Mutating a nanobody against TnpV, step by step

The starting design was a 119-residue nanobody that sat against a largely helical surface of TnpV, a protein from Eubacteriales. It touched the target with all three of its variable loops (CDR1, CDR2 and CDR3) and part of its framework.

The target sequence: MAKLPKKVYYHEGPDGKMHPDLVKPEYGEWGAARLRYMKQYLPEELMELLRNCELNHYLNKLDRRAMDKFESLVAQKAKHHGVTEELKERDPMQWIGLMGNIQHEVTQIIEETFIY

The starting nanobody: QVQLQESGGGLVQAGGSLRLSCAASGYTYSIELTAWYRQAPGKEREFVAAITSSGGTSYADSVKGRFTISRDNAKNTVYLQMNSLKPEDTAVYYCAAARLKDGRLYMYWGQGTQVTVSS

All structures and binding outcomes described here were computed, and none was measured. Numbering runs sequentially along each chain and follows no antibody scheme.

In CDR1, Glu32 formed a salt bridge with target Lys88, while Leu33 lay against target Lys88, Pro92 and Ile96. CDR2 and the framework covered the target's Lys88, Glu89, Pro92 and Met93. CDR3 set Leu105 on target Trp95 and Ile96 and reached across to target Phe70 and Glu71. Each step mutated the best design so far, called the template, and was compared with it.

The first step changed threonine 52 to glycine in CDR2, and predicted affinity stayed about level. The threonine had rested on target Lys88 and Glu89, whereas glycine only grazed Lys88 and Pro92. Some packing was lost elsewhere, but binder Ser53 and Ser54 gained hydrogen bonds to target Lys88 and Glu85, which may have compensated. The template kept its threonine.

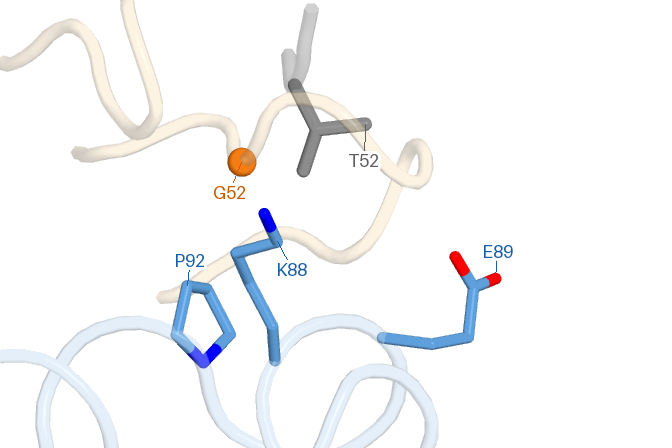
Threonine 52 to glycine, with the old side chain in gray, the new residue in orange and target Lys88, Glu89 and Pro92 in blue. The close-ups each come from a single predicted structure, whose polar contacts are dashed; a bond that most other predictions lack is treated as absent in the text.

Changing arginine 104 to tryptophan in CDR3 left the ranking about the same. Arginine had made a salt bridge with target Glu29 and touched Phe70 and Gln103, while tryptophan lay against target Trp30 and Phe70. Aromatic packing seemed a roughly even trade for the charge pair, and the mutation was not kept.

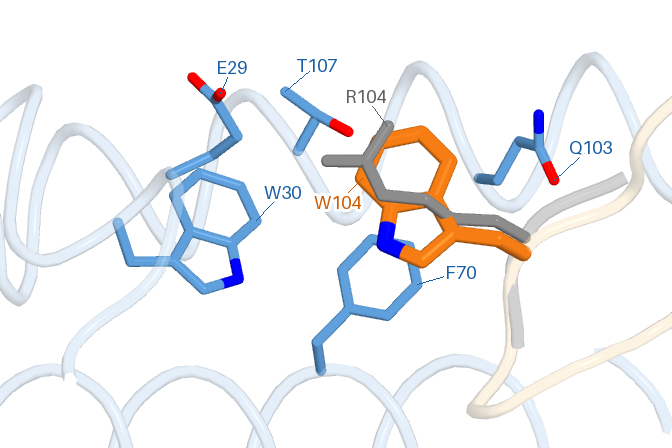
Arginine 104 to tryptophan, near target Glu29, Trp30, Phe70 and Gln103.

The next mutation, aspartate 102 to arginine in CDR3, was predicted to improve binding. The aspartate had held its negative charge close to that of target Glu71. Arginine still touched Glu71 and also reached target Met67, so the gain plausibly came from replacing repulsion with a complementary charge on a longer side chain. This variant became the template.

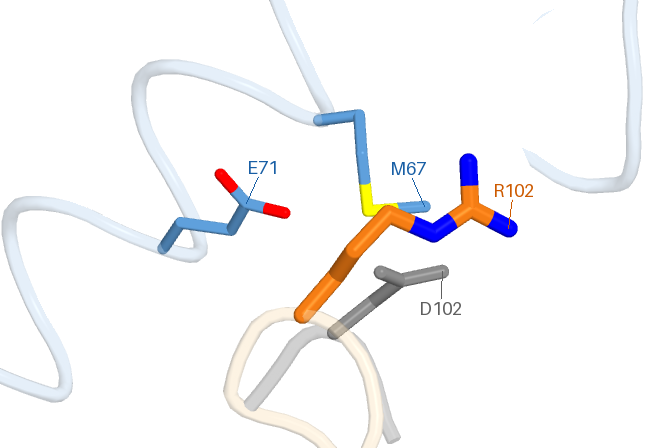
Aspartate 102 to arginine, beside target Met67 and Glu71.

Glutamate 32 to valine in CDR1 came together with methionine 107 to valine in CDR3, and predicted affinity fell sharply. Val32 still touched target Trp95 and no longer put a negative charge near Glu85, but it gave up the salt bridge to Lys88. Val107 lost the methionine's contact with target Ile96. Either loss could have mattered, and both mutations were dropped.

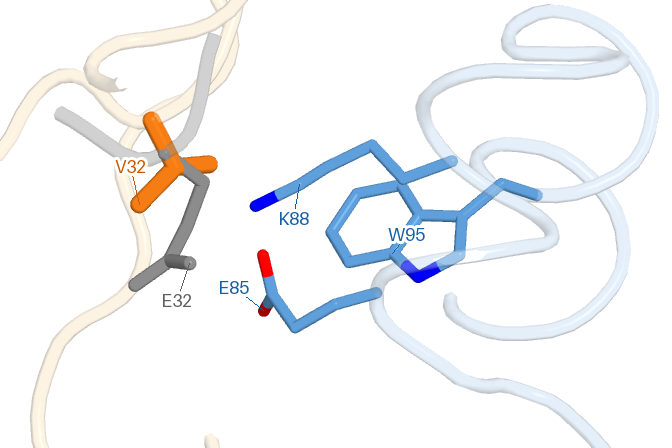
Glutamate 32 to valine, with target Glu85, Lys88 and Trp95.

With leucine 105 to histidine in CDR3, the nanobody was predicted to bind far worse. Leucine had nestled against target Trp95 and Ile96 while its backbone hydrogen-bonded to Gln103. The variant could not be placed reliably, so its contacts were unknown, but a flat, polar ring probably suited this greasy patch poorly. Leucine stayed.

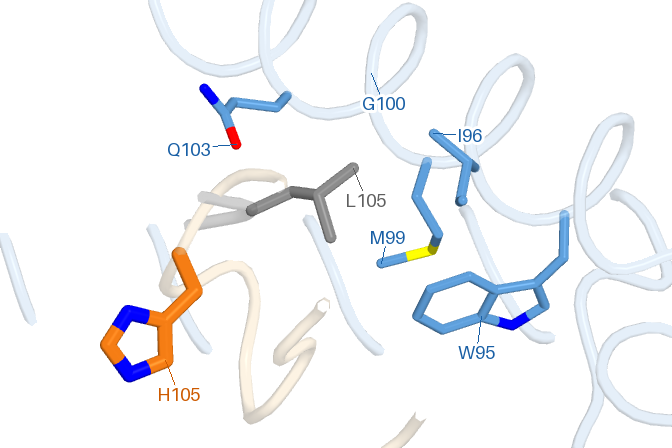
Leucine 105 to histidine, overlaid on the template's pose near target Trp95, Ile96 and Gln103.

A step combining threonine 52 to tyrosine in CDR2 with arginine 102 to asparagine in CDR3 ranked far worse. Threonine had touched target Lys88 and Glu89, and arginine Met67 and Glu71, but no dependable arrangement emerged for their replacements. Crowding by the ring and loss of the positive charge were both possible causes. The template was unchanged.

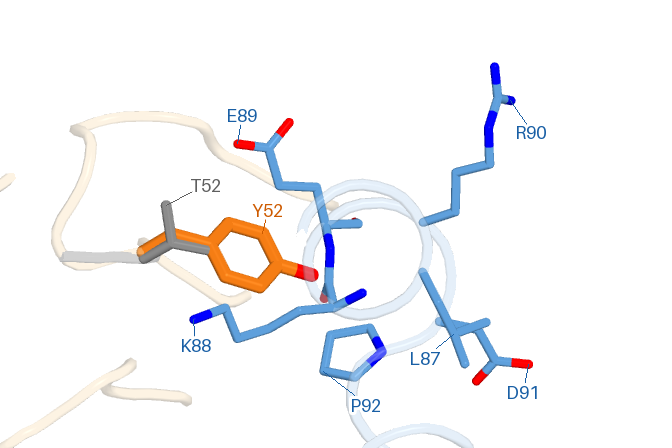
Threonine 52 to tyrosine, overlaid on the template's pose near target Lys88, Glu89 and Pro92.

Mutating threonine 52 to glutamine was predicted to impair binding. Glutamine kept the contacts with target Lys88 and Glu89 and added a hydrogen bond to the Lys88 backbone, but binder Glu32 came away from target Trp95. Fitting the longer side chain may have cost more than the new bond repaid, and it was not adopted.

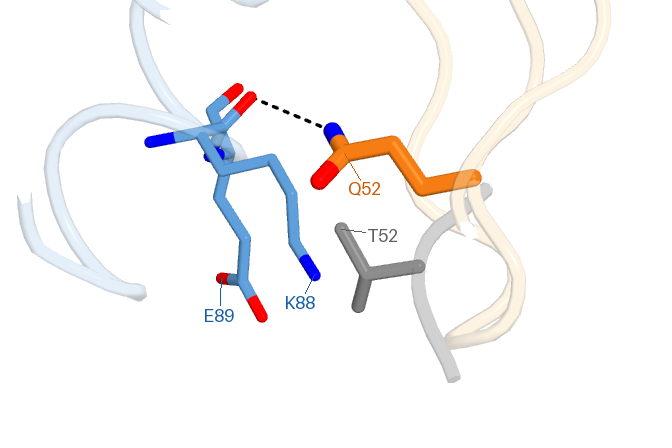
Threonine 52 to glutamine, beside target Lys88 and Glu89.

With alanine 50 to arginine, also in CDR2, predicted affinity fell steeply. The alanine's methyl group had sat against target Pro92, and the variant had no trustworthy position on the target. A long, charged side chain probably found neither room nor a partner beside target Pro92 and Met93. Alanine remained.

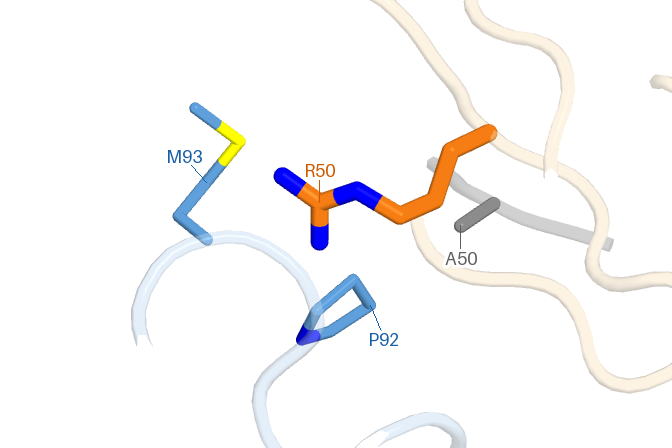
Alanine 50 to arginine, with target Pro92 and Met93.

Back in CDR3, arginine 104 to tyrosine made no real difference to predicted binding. Tyrosine gave up the salt bridge to target Glu29 and lay against Phe70 and Gln103. As with tryptophan, this suggested that the charge was dispensable when another large side chain covered Phe70. The template retained arginine.

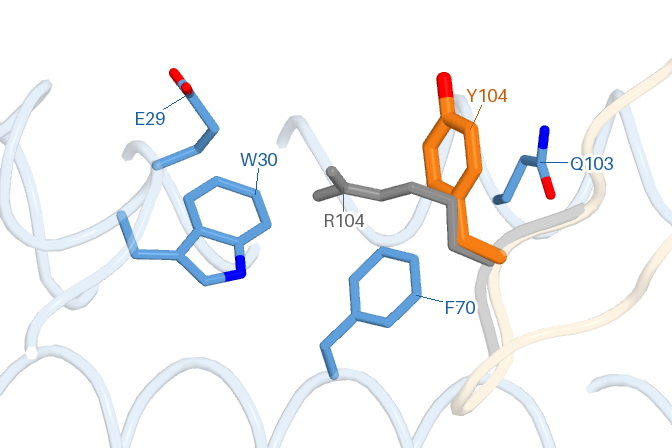
Arginine 104 to tyrosine, near target Glu29, Trp30, Phe70 and Gln103.

Next door, glycine 103 to glutamate ranked worse. Glycine had only brushed target Phe70, Glu71, Val74 and Gln103, whereas glutamate pressed against Glu71 and Val74. Binder Thr52 gained a hydrogen bond to target Glu89, but binder Phe47 and Leu100 lost their hold on target Pro92 and Met99. An acid beside Glu71 may have been unwelcome, or the loop may have needed glycine's flexibility. Glycine was kept.

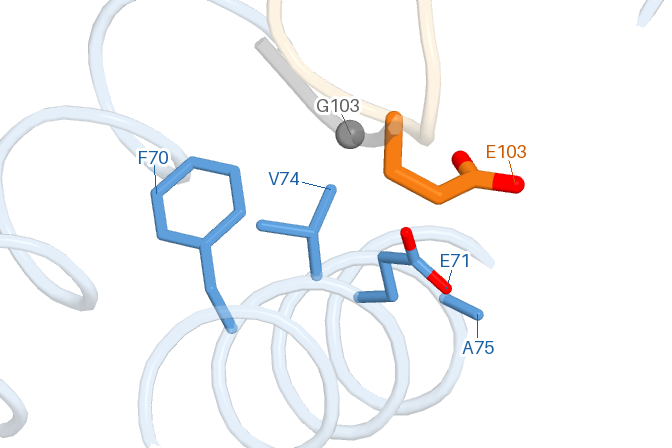
Glycine 103 to glutamate, with target Phe70, Glu71, Val74 and Ala75.

Serine 54 to proline in CDR2, paired with leucine 105 to glutamine in CDR3, was predicted to impair binding severely. The complex was too uncertain to read. Proline lacks the hydroxyl of the serine that had hydrogen-bonded to target Glu89, and glutamine is a polar substitute for a leucine that lay on target Trp95 and Ile96. Their effects could not be separated, and neither went forward.

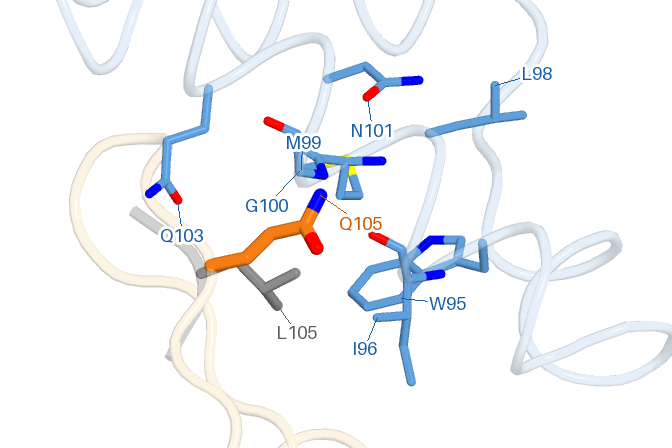
Leucine 105 to glutamine, overlaid on the template's pose near target Trp95, Ile96 and Gln103.

On its own, arginine 102 to asparagine gave a design predicted to bind worse. The shorter, neutral side chain touched target Glu71 but no longer reached Met67, and binder Leu100 lost contact with target Met99. Arginine stayed, its length and charge both apparently useful. The fall was smaller than when this mutation accompanied Tyr52, implying that the tyrosine had added to that loss.

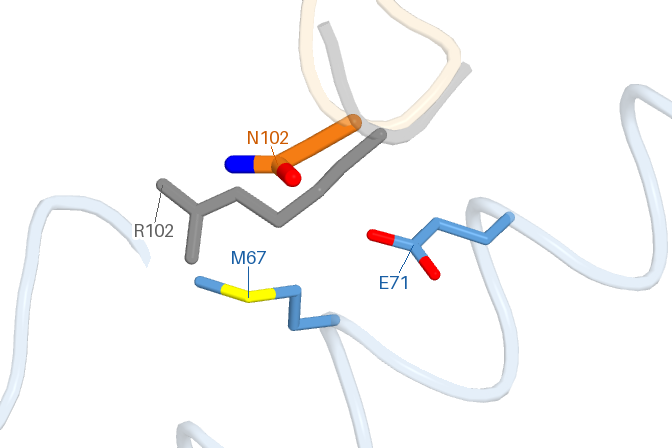
Arginine 102 to asparagine, beside target Met67 and Glu71.

In CDR1, glutamate 32 to tyrosine ranked far worse and was set aside. Glutamate had paired with target Lys88 and leaned on Trp95, while the tyrosine variant settled into no convincing position. The salt bridge may have been worth its closeness to target Glu85, although the ring's bulk could also have been responsible.

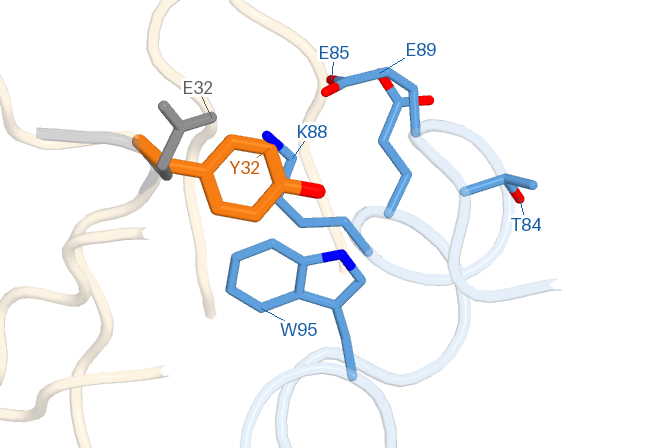
Glutamate 32 to tyrosine, overlaid on the template's pose near target Glu85, Lys88 and Trp95.

The neighboring mutation, leucine 33 to aspartate, brought a large fall in predicted affinity. In the template, leucine lay against target Lys88. An acid might seem a natural partner for lysine, but the variant yielded no reliable complex. With target Pro92 and Trp95 nearby, the site was probably too nonpolar to bury a charge. Leucine remained.

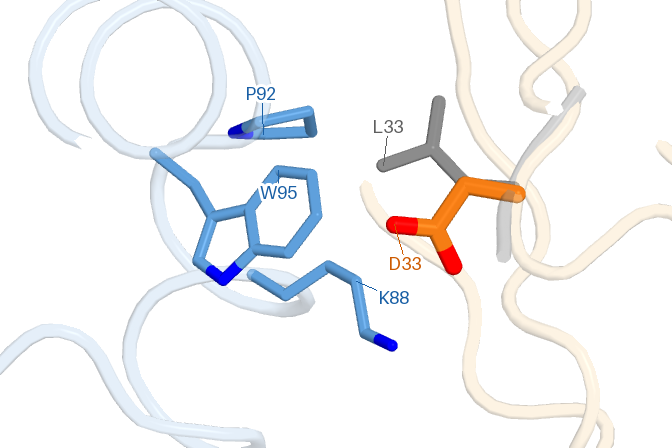
Leucine 33 to aspartate, overlaid on the template's pose near target Lys88, Pro92 and Trp95.

In CDR3, leucine 100 to tyrosine was predicted to impair binding. Both side chains touched target Met99, so that contact did not explain the difference. Farther off, binder Glu32, Phe47 and Thr52 lost their packing against target Trp95, Pro92 and Lys88, respectively, though Thr52 gained a hydrogen bond to target Glu89. The ring may have nudged the whole nanobody out of its close fit. The template kept leucine.

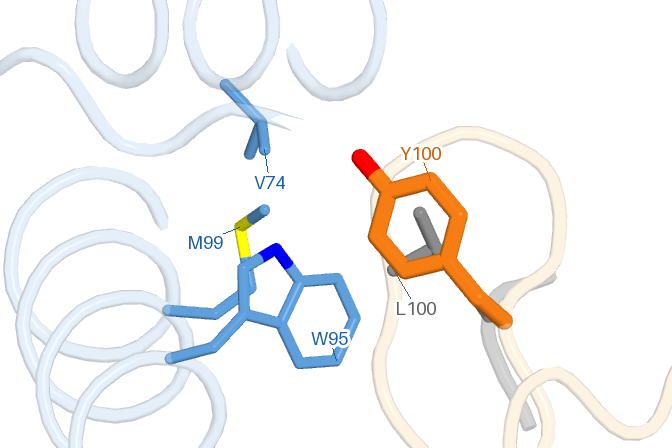
Leucine 100 to tyrosine, with target Val74, Trp95 and Met99.

Leucine 33 to valine in CDR1 came together with serine 53 to glutamate in CDR2, and predicted affinity rose. Where leucine had touched target Lys88, valine also met Pro92, Trp95 and Ile96. Position 53 made no lasting contact before or after. Binder Thr52 and the Gly56 backbone gained hydrogen bonds to target Glu89, and Thr52 reached Pro92. Meanwhile, binder Phe47 and Ala50 left that proline, and binder Tyr37 left target Met93. The compact valine may have let the loops settle differently, but neither mutation was tested alone. Both entered the template.

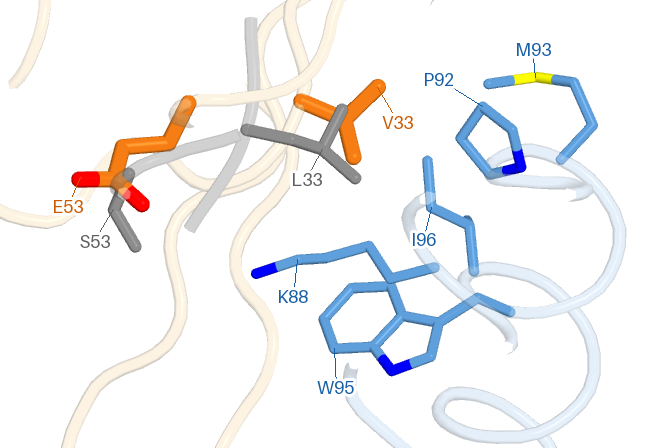
Leucine 33 to valine and serine 53 to glutamate, with target Lys88, Pro92, Met93, Trp95 and Ile96.

Glutamate 32 to arginine in CDR1, with serine 54 to isoleucine in CDR2, ranked far worse. Where this variant sat was unclear. Arginine would have put a positive charge where glutamate had paired with target Lys88, and isoleucine had no hydroxyl to offer target Glu89. Either could have been costly, and neither was kept.

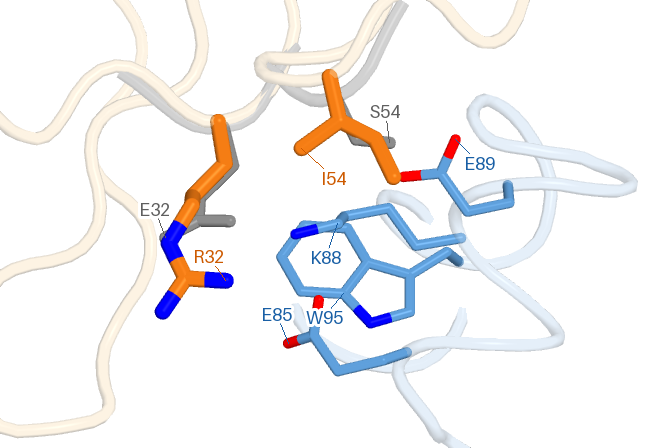
Glutamate 32 to arginine and serine 54 to isoleucine, overlaid on the template's pose near target Glu85, Lys88, Glu89 and Trp95.

After alanine 98 to tryptophan in CDR3, the nanobody was predicted to bind better. Alanine had touched only target Ile96, while tryptophan spanned both Ile96 and Met93. There seemed to be room here for a broad ring to cover more of the helix's nonpolar face. The variant became the template.

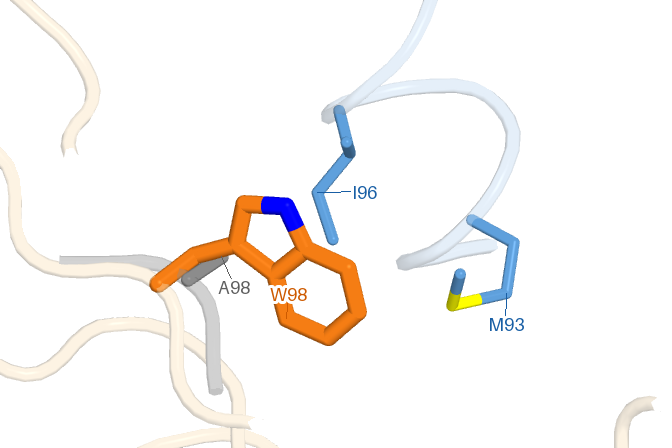
Alanine 98 to tryptophan, beside target Met93 and Ile96.

Combining valine 33 to tryptophan in CDR1 with glycine 103 to tyrosine in CDR3 made predicted affinity fall sharply. Valine had fitted against target Lys88, Pro92 and Ile96, and glycine had skimmed target Phe70, Glu71, Val74 and Gln103. The new contacts could not be established, but either ring may have been too bulky for its place. Both mutations were discarded.

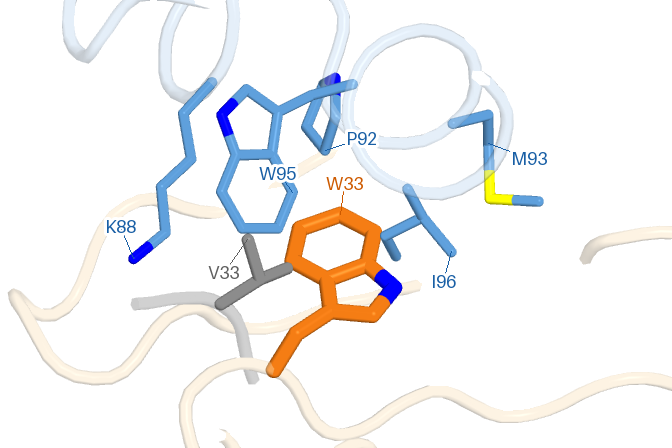
Valine 33 to tryptophan, with target Lys88, Pro92, Met93, Trp95 and Ile96.

The best design overall carried four mutations: leucine 33 to valine, serine 53 to glutamate, alanine 98 to tryptophan and aspartate 102 to arginine. It ranked far better than the start, and its interface was predicted with moderate confidence. In this complex, binder Arg102 formed salt bridges with both Asp68 and Glu71 of the target.

The final nanobody: QVQLQESGGGLVQAGGSLRLSCAASGYTYSIEVTAWYRQAPGKEREFVAAITESGGTSYADSVKGRFTISRDNAKNTVYLQMNSLKPEDTAVYYCAAWRLKRGRLYMYWGQGTQVTVSS

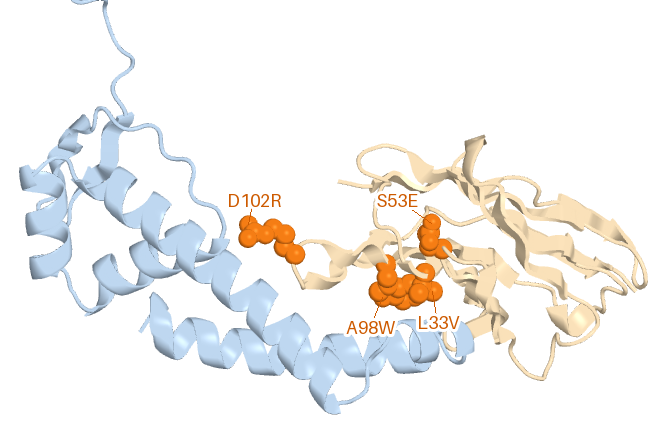
The whole final complex, with the target in pale blue, the nanobody in pale orange and the side chains that differ from the start as orange spheres.

The predictions favored a binder that covered the target's nonpolar patch of Pro92, Met93, Trp95 and Ile96 with hydrophobic side chains sized for each position: leucine at 105, a large ring at 98 and a modest aliphatic residue at 33, where valine was tested only alongside Glu53. Around that patch they favored complementary charges, with binder Glu32 facing target Lys88 and binder Arg102 facing target Asp68 and Glu71. Binder positions 50, 52 and 103 did best when small, while 104 accepted arginine, tryptophan or tyrosine against target Phe70. The changes to avoid, by these predictions, were polar side chains at 105, an acid at 33, replacement of Glu32 and added bulk at 50, 52, 100 or 103.